The target is a bacterial polyketide cyclase/dehydrase.

Target sequence: MTTSWSRSYCQEITASPEKVWAVLADVSTWKEWNAGVEAIEIEGAFASGVWFSMVLPDNEVFRSQLIDVSVPLHFVDATWIGETVVRVTHSIEPLPMDRCRVTFTANAEGPEAQDIGDGASADFPEVLVSLAMYVEKR

Starting binder, a nanobody, with both chains numbered sequentially as shown: QVQLVETGGGLVQPGGSLKLSCAASGSKSSHFRSGWYRQAPGKQRELVATMTITGRTTSEDSVKGRFTISRDNAKNTVYLQMNSLKPEDTAVYYCNARYVFSRRKQYWGQGTQVTVSS

Co-folded model of the target and the binder:
């Protein structure tokens, strides 16, 4: 039986969907608003099928793949940890008056999905607040 | 629930070798980052060696070249090979595990005593 786990967090941002997308799609900005990213390198354009590598503060290095990129509204990446996959959906919902709601949804499937998914998403509330501050200051 | 049990400590003469084992249960060793720490009497616990989930290893300068961390995922076990042991290596050695994404949830073993005495 496949174990499945999911959790979502959201943040309203006083900025247009396009402005938020520009930040999310530029992986070089990620270390400025995401404390879980020490370094990042993408192996091509920000598009479906492209891989990127991240270095975490603990010297952990892993590769993730963009599996769905729908400009400027959402993208999904996938990371394999052994037999377990973690997919993170980053969604932008337009709101009136040049605002939007950004939602990060982590889905984990496979052995130990709950522990792995919880770890992968535990800091999303803080990350989302930092993203909002980063985008709104520009 | 992850449980870690260290074995392999003991009394050894200077220049000798020991191999510590850390058997994991309740999780796959391929799903967590592993570390070995040590604590000598009256001192703070200090990091000795680490291994990422992809197998990248790091050893602290005081043990570099003498201690090697390794893993056998089929046995769900992490090891510390200790060579050229010195009296200053005397300590309780602890195994540590943390899922690659987690910053707060980590697991510790009970510790195993290593004594290097002439």
């Amino acid at each position: 039986m496949t174990t499945s786990w999911s959790r979502s967090y959201c943040q309203e941002i006083t900025a247009s969907p396009e402005k938020v997308w520009a930040v999310l799609a530029d992986v070089s900005t990620w270390k400025e608003w995401n404390a879980g990213v020490e370094a990042i390198e993408i192996e091509g354009a920000f598009a479906s099928g492209v891989w990127f590598s991240m270095v975490l503060p603990d010297n952990e290095v892993f590769r993730s793949q963009l599996i769905d990129v729908s400009v400027p509204l959402h993208f999904v990446d996938a990371t394999w940890i052994g037999e377990t996959v973690v997919r993170v959906t980053h969604s932008i919902e337009p709101l009136p008056m040049d605002r939007c709601r950004v939602t990060f949804t982590a889905n984990a499937e496979g052995p130990e999905a709950q522990d792995i998914g919880d770890g992968a998403s535990a800091d999303f509330p803080e990350v989302l607040v930092s993203l909002a501050m980063y985008v709104e200051k520009r | 629930q992850v449980q870690l049990v260290e074995t392999g400590g003991g009394l050894v003469q200077p220049g000798g070798s020991l191999k510590l084992s850390c058997a994991a249960s309740g999780s796959k060793s391929s799903h967590f980052r592993s570390g070995w720490y040590r604590q000598a009497p009256g001192k703070q616990r200090e990091l000795v060696a680490t291994m990422t989930i992809t197998g990248r290893t790091t050893s602290e300068d005081s043990v570099k070249g003498r201690f090697t961390i390794s893993r056998d995922n089929a046995k769900n076990t992490v090891y510390l090979q200790m060579n050229s042991l010195k009296p200053e290596d005397t300590a309780v050695y602890y195994c540590n595990a943390r899922y690659v994404f987690s910053r707060r949830k980590q697991y510790w073993g009970q510790g195993t005593q290593v004594t290097v005495s002439s």

Every structure and outcome here is computed rather than measured, so experiments could show different effects on binding.

## Y99N, in CDR3

Problem: The reference is the best design so far, which for now is the starting nanobody. Tyr99 sits in its third binding loop, CDR3, and this swap trades a large aromatic side chain for a small polar one. Is predicted binding to the target enhanced by the Y99N mutant?

Solution: No, it is essentially unaltered in the prediction, and the reference stays as it was. The model cannot settle on how either version docks, so there are no dependable contacts at Tyr99 or Asn99 to explain the tie.

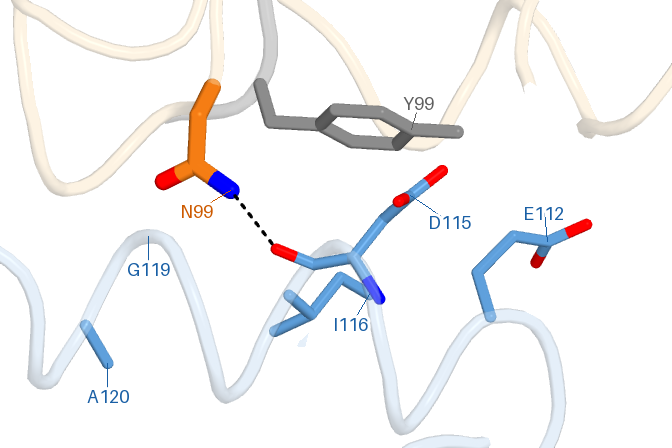
Close-up of Y99N, with the old side chain in gray, the new one in orange and target residues Glu112, Asp115, Ile116, Gly119 and Ala120 in blue. In every panel, a dashed line is a polar contact in that particular model; the text counts only contacts that most of the models share.

## F101I, in CDR3

Problem: Two positions along the same loop, Phe101 becomes Ile. The side chain stays greasy but loses its aromatic ring. Does F101I leave predicted binding intact?

Solution: No, the model expects it to impair binding, so Phe101 stays. Neither version docks reliably enough to list contacts. One possible reason is that Ile fills less space than Phe, but the structures cannot confirm it.

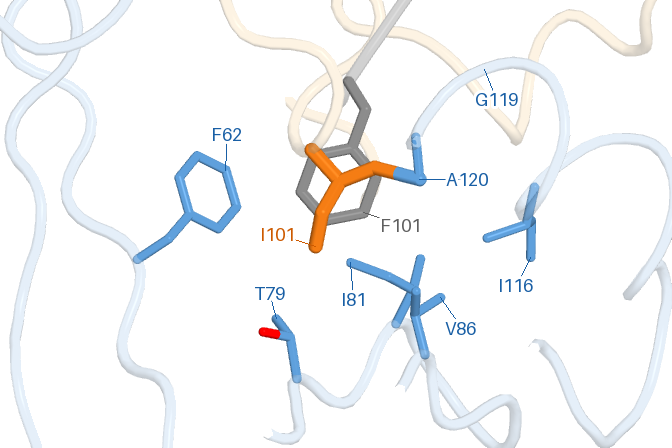
Close-up of F101I, with target residues Phe62, Thr79, Ile81, Val86, Ile116, Gly119 and Ala120.

## V100R, in CDR3

Problem: Between those two positions lies Val100, small and hydrophobic. The swap puts a long, positively charged Arg there. Does the V100R mutant retain, exceed or fall short of the reference's predicted binding?

Solution: It falls short, and Val100 is kept. The docking is again too uncertain to compare contacts. If this part of the loop faces a greasy surface, a charged side chain would be a poor match, though that remains an inference.

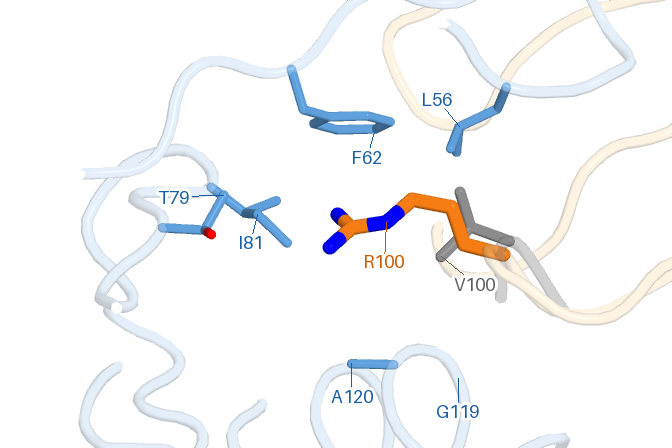
Close-up of V100R, the old binder laid onto the new pose, with target residues Leu56, Phe62, Thr79, Ile81, Gly119 and Ala120.

## I53V, in CDR2

Problem: Attention moves to the second loop, CDR2, where Ile53 becomes Val. This is a gentle change: both are hydrophobic, and Val is slightly smaller. Is predicted binding enhanced by the I53V mutant?

Solution: No, it is essentially unaltered by the model's reckoning, and the reference keeps Ile53. With no trustworthy placement for either version, the contacts cannot say whether the two side chains do the same job.

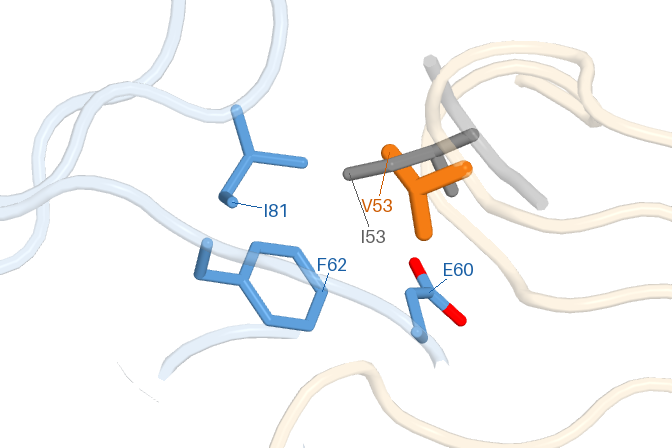
Close-up of I53V, with target residues Glu60, Phe62 and Ile81.

## Y99A, in CDR3

Problem: Back at Tyr99, this swap cuts the side chain down to a single methyl group, removing both the ring and the hydroxyl. Does Y99A leave predicted binding intact?

Solution: Yes, it is essentially untouched in the prediction, and Tyr99 remains in the reference. That need not mean Tyr99 is idle. Neither version has a dependable docked position, so its role cannot yet be read.

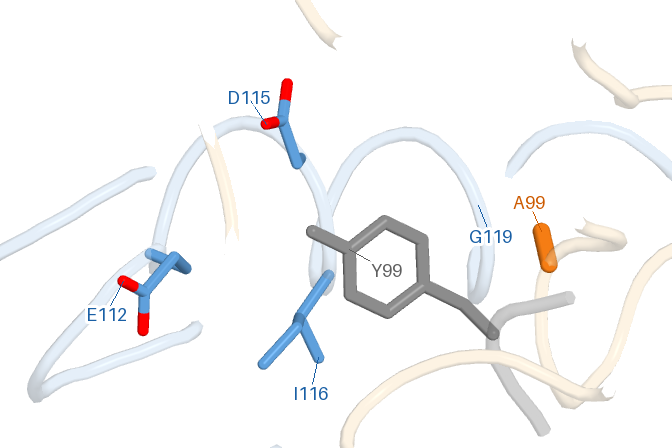
Close-up of Y99A, with target residues Glu112, Asp115, Ile116 and Gly119.

## F101K, in CDR3

Problem: Phe101 is tested again, this time against Lys, which is long, flexible and positively charged. Does the F101K mutant retain, exceed or fall short of the reference's predicted binding?

Solution: It falls short, and Phe101 stays. Contacts are still unavailable on both sides. Ile and Lys have now both been predicted worse here, and what they share is the loss of the aromatic ring, so the ring may be what matters.

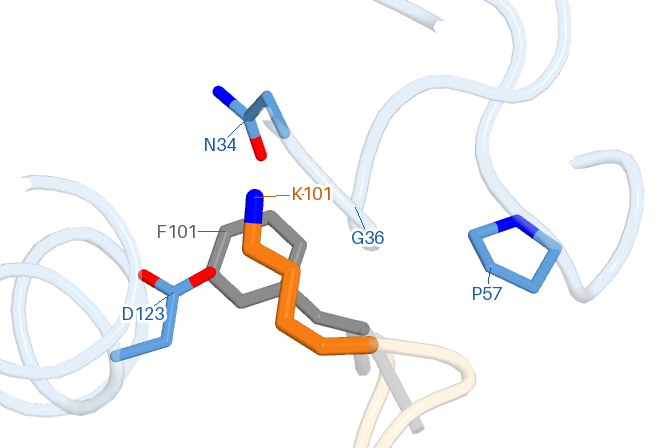
Close-up of F101K, the old binder laid onto the new pose, with target residues Asn34, Gly36, Pro57 and Asp123.

## R33S, in CDR1

Problem: Arg33 belongs to the first loop, CDR1. The swap replaces this bulky, positively charged side chain with small, polar Ser. Is predicted binding enhanced by the R33S mutant?

Solution: Yes, it is greatly enhanced in the prediction, and R33S is carried into the reference. Arg33 had no dependable placement, whereas Ser33 hydrogen-bonds to the target's Glu60 in a confidently docked model. Charge alone would have favored Arg beside an acid, so the smaller size of Ser may be what helps.

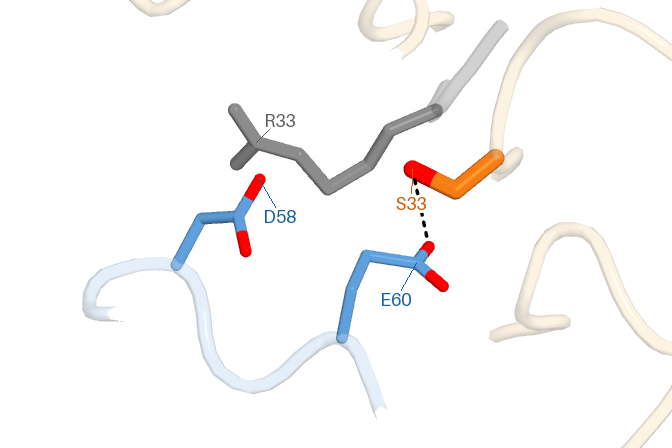
Close-up of R33S, with target residues Asp58 and Glu60.

## Y99M, in CDR3

Problem: The reference now carries Ser33. Tyr99 becomes Met, which is still sizeable and hydrophobic but has neither a ring nor a hydroxyl. Does Y99M leave predicted binding intact?

Solution: No, the model expects a severe loss, and Tyr99 is retained. In the reference, Tyr99 hydrogen-bonds to the target's Glu112 and rests against Glu112, Asp115 and Ile116. With Met99 the docking is no longer dependable. Met cannot replace the hydroxyl, which is a likely part of the cost.

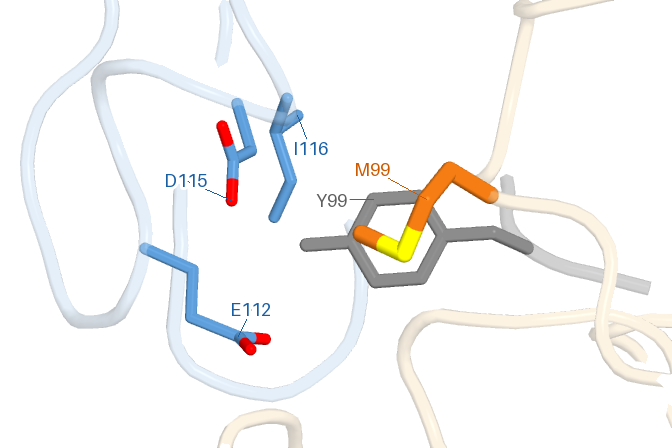
Close-up of Y99M, with target residues Glu112, Asp115 and Ile116.

## K105H, in CDR3

Problem: Near the end of CDR3, Lys105 gives way to His, which is shorter and usually only partly charged. Does the K105H mutant retain, exceed or fall short of the reference's predicted binding?

Solution: It falls far short, and Lys105 stays. Lys105 forms a salt bridge with the target's Asp115, and the His105 version has no reliable docked position. The weaker positive charge of His is a plausible reason.

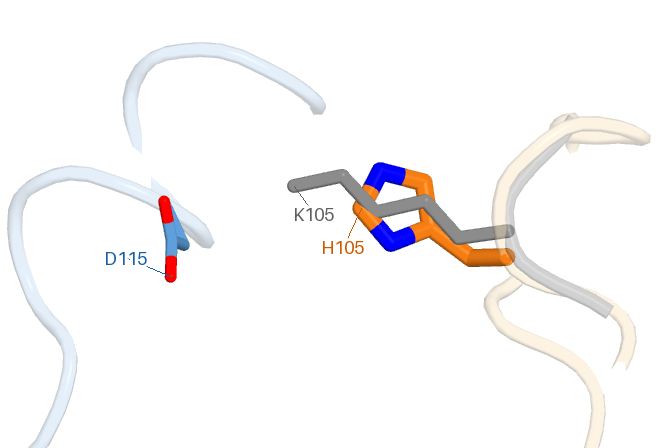
Close-up of K105H, the mutant laid onto the earlier design's pose, with target residue Asp115.

## H31K, in CDR1

Problem: His31, in the first loop, becomes Lys. The swap gives up a flat aromatic ring for a flexible chain with a full positive charge. Is predicted binding enhanced by the H31K mutant?

Solution: No, it is sharply diminished in the prediction, and His31 is kept. His31 hydrogen-bonds to the target's Glu112 and nestles against Ile81, Pro111, Glu112 and Ile116. For Lys31 the model finds no dependable placement. Positive charge might suit Glu112, but it apparently does not make up for the lost ring.

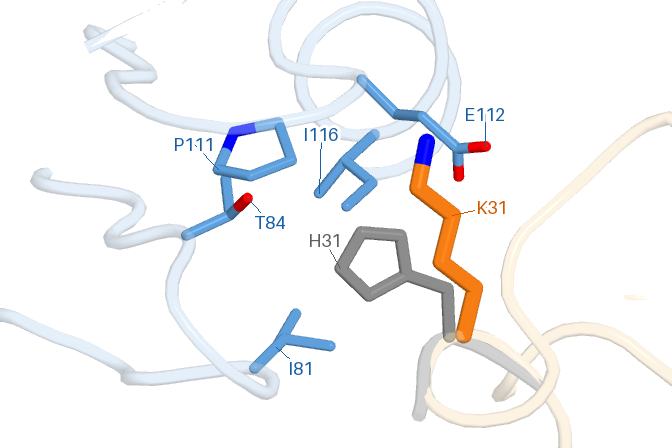
Close-up of H31K, the mutant laid onto the earlier design's pose, with target residues Ile81, Thr84, Pro111, Glu112 and Ile116.

## T52S, in CDR2

Problem: Thr52 becomes Ser, which keeps the hydroxyl and loses one methyl group. Does T52S leave predicted binding intact?

Solution: No, it impairs binding badly according to the model, so Thr52 stays. Thr52 lies against the target's Glu60, while the Ser52 version loses its confident docking. The missing methyl may reduce that packing, but so large a drop from so small a change is not fully explained by the contacts.

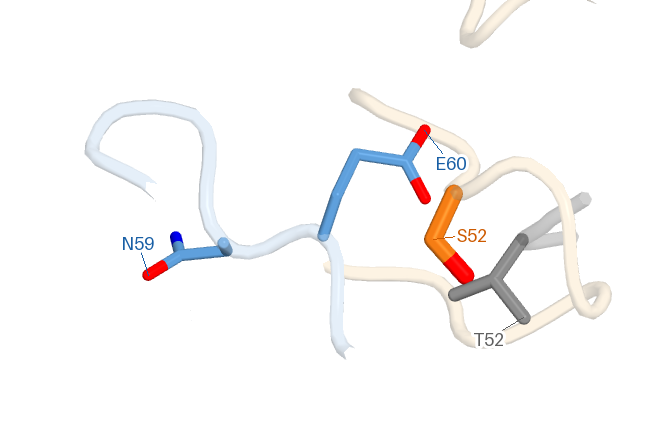
Close-up of T52S, with target residues Asn59 and Glu60.

## S30Y, in CDR1

Problem: Next to His31, small Ser30 is replaced by bulky, aromatic Tyr. Does the S30Y mutant retain, exceed or fall short of the reference's predicted binding?

Solution: It falls far short, and Ser30 remains. Ser30 makes only slight contact with the target's Ile81 and Gly82, and Tyr30 leaves the docking unresolved. The likeliest reading is that there is too little room here for a large side chain.

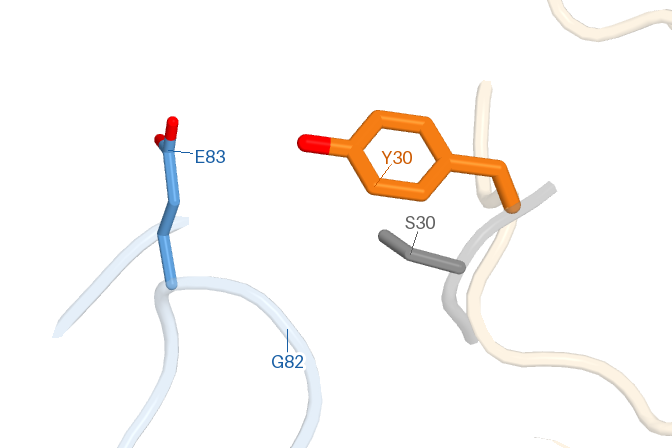
Close-up of S30Y, the mutant laid onto the earlier design's pose, with target residues Gly82 and Glu83.

## Y99F, in CDR3

Problem: Phe is Tyr without its hydroxyl, so this swap keeps the ring and tests that one group. Is predicted binding enhanced by the Y99F mutant?

Solution: No, it is strongly diminished in the prediction, and Tyr99 holds its place. The reference's hydrogen bond to the target's Glu112 needs a polar group that Phe99 lacks, and the mutant has no dependable docked position. Together with Y99M, this suggests that the hydroxyl matters and that a ring alone is not enough.

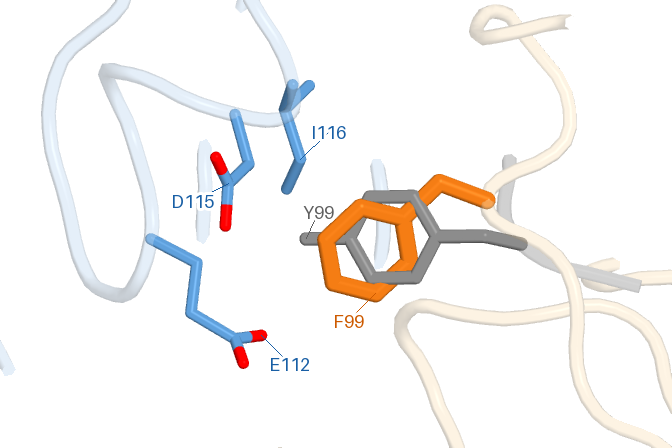
Close-up of Y99F, with target residues Glu112, Asp115 and Ile116.

## R104K, in CDR3

Problem: Arg104 sits just before Lys105. Swapping it for Lys keeps the positive charge and changes the shape of the side chain. Does R104K leave predicted binding intact?

Solution: Yes, and the model expects it to improve binding, so R104K joins the reference. Neither Arg104 nor Lys104 holds a lasting contact with the target. The one gain is elsewhere, where the binder's Arg56 now lies against the target's Val61. How the swap leads to that is not clear from the contacts.

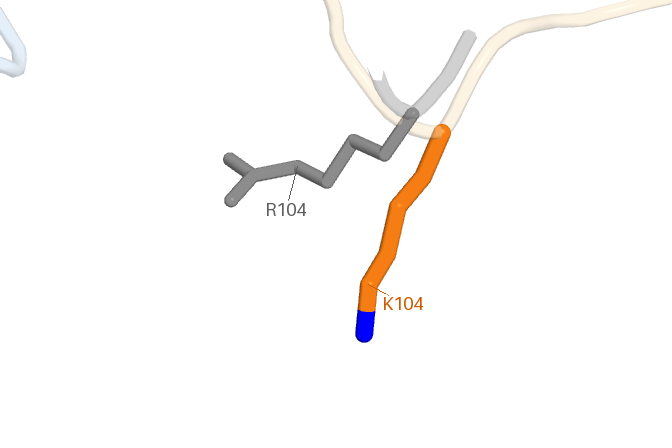
Close-up of R104K, where no target residue is close enough to be drawn.

## I53V, in CDR2, on the updated reference

Problem: This swap returns on a reference that now carries Ser33 and Lys104. Does the I53V mutant retain, exceed or fall short of the reference's predicted binding?

Solution: It exceeds it, and I53V is carried forward. The backbone hydrogen bond from position 53 to the target's Glu60 survives, as does the packing there. Val53 also touches Phe62, and the neighboring Thr54 gains contact with Phe62 too. The slimmer Val may allow a closer fit. The earlier tie came without a reliable docked position, so the two results need not conflict.

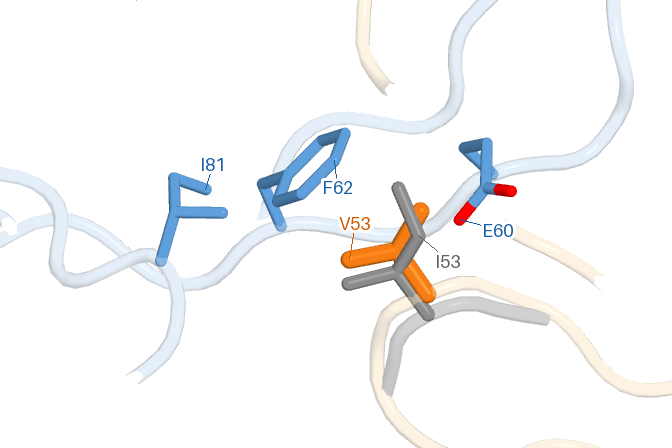
Close-up of I53V on the updated reference, with target residues Glu60, Phe62 and Ile81.

The best design overall carries R33S, R104K and I53V, and its predicted binding is far better than the starting nanobody's.

Final binder sequence: QVQLVETGGGLVQPGGSLKLSCAASGSKSSHFSSGWYRQAPGKQRELVATMTVTGRTTSEDSVKGRFTISRDNAKNTVYLQMNSLKPEDTAVYYCNARYVFSRKKQYWGQGTQVTVSS

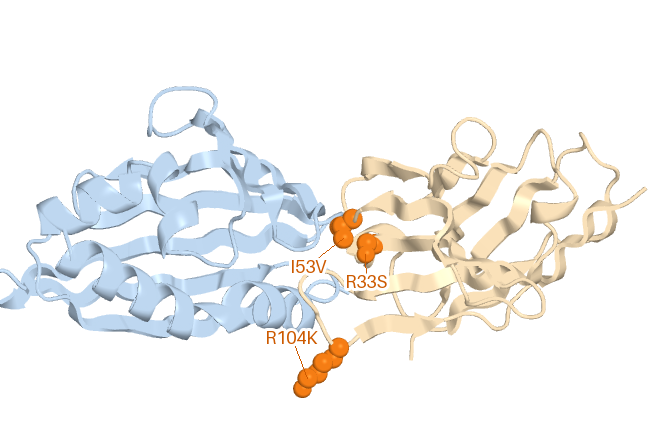
The whole final complex, with the target in pale blue, the binder in pale orange and the side chains that differ from the start as orange spheres.

## What this target wants from a binder

The predictions favor a greasy center with polar and charged partners around it. In the final model, Phe101 reaches the target's Leu56, Phe62, Ile81, Ile116, Gly119 and Ala120, and Val100 sits on Phe62, Ile81 and Ile116. Keep position 101 aromatic and position 100 hydrophobic. Charge was predicted worse at both, although those swaps were tried before the docking was clear.

The target's acids want specific partners. Tyr99 and His31 serve Glu112, and Lys105 pairs with Asp115. Position 99 appears to need both ring and hydroxyl: losing the hydroxyl alone was costly once the pose was clear, while the earlier ties with Asn and Ala are hard to interpret. At 105, favor a full positive charge. At 31, favor His over Lys.

Near Glu60 and Phe62, compact side chains do best: Ser33, Thr52 and Val53. Avoid bulk at position 30, and don't assume that Ser can stand in for Thr at 52. Lys104 is favored too, but for reasons the contacts leave open.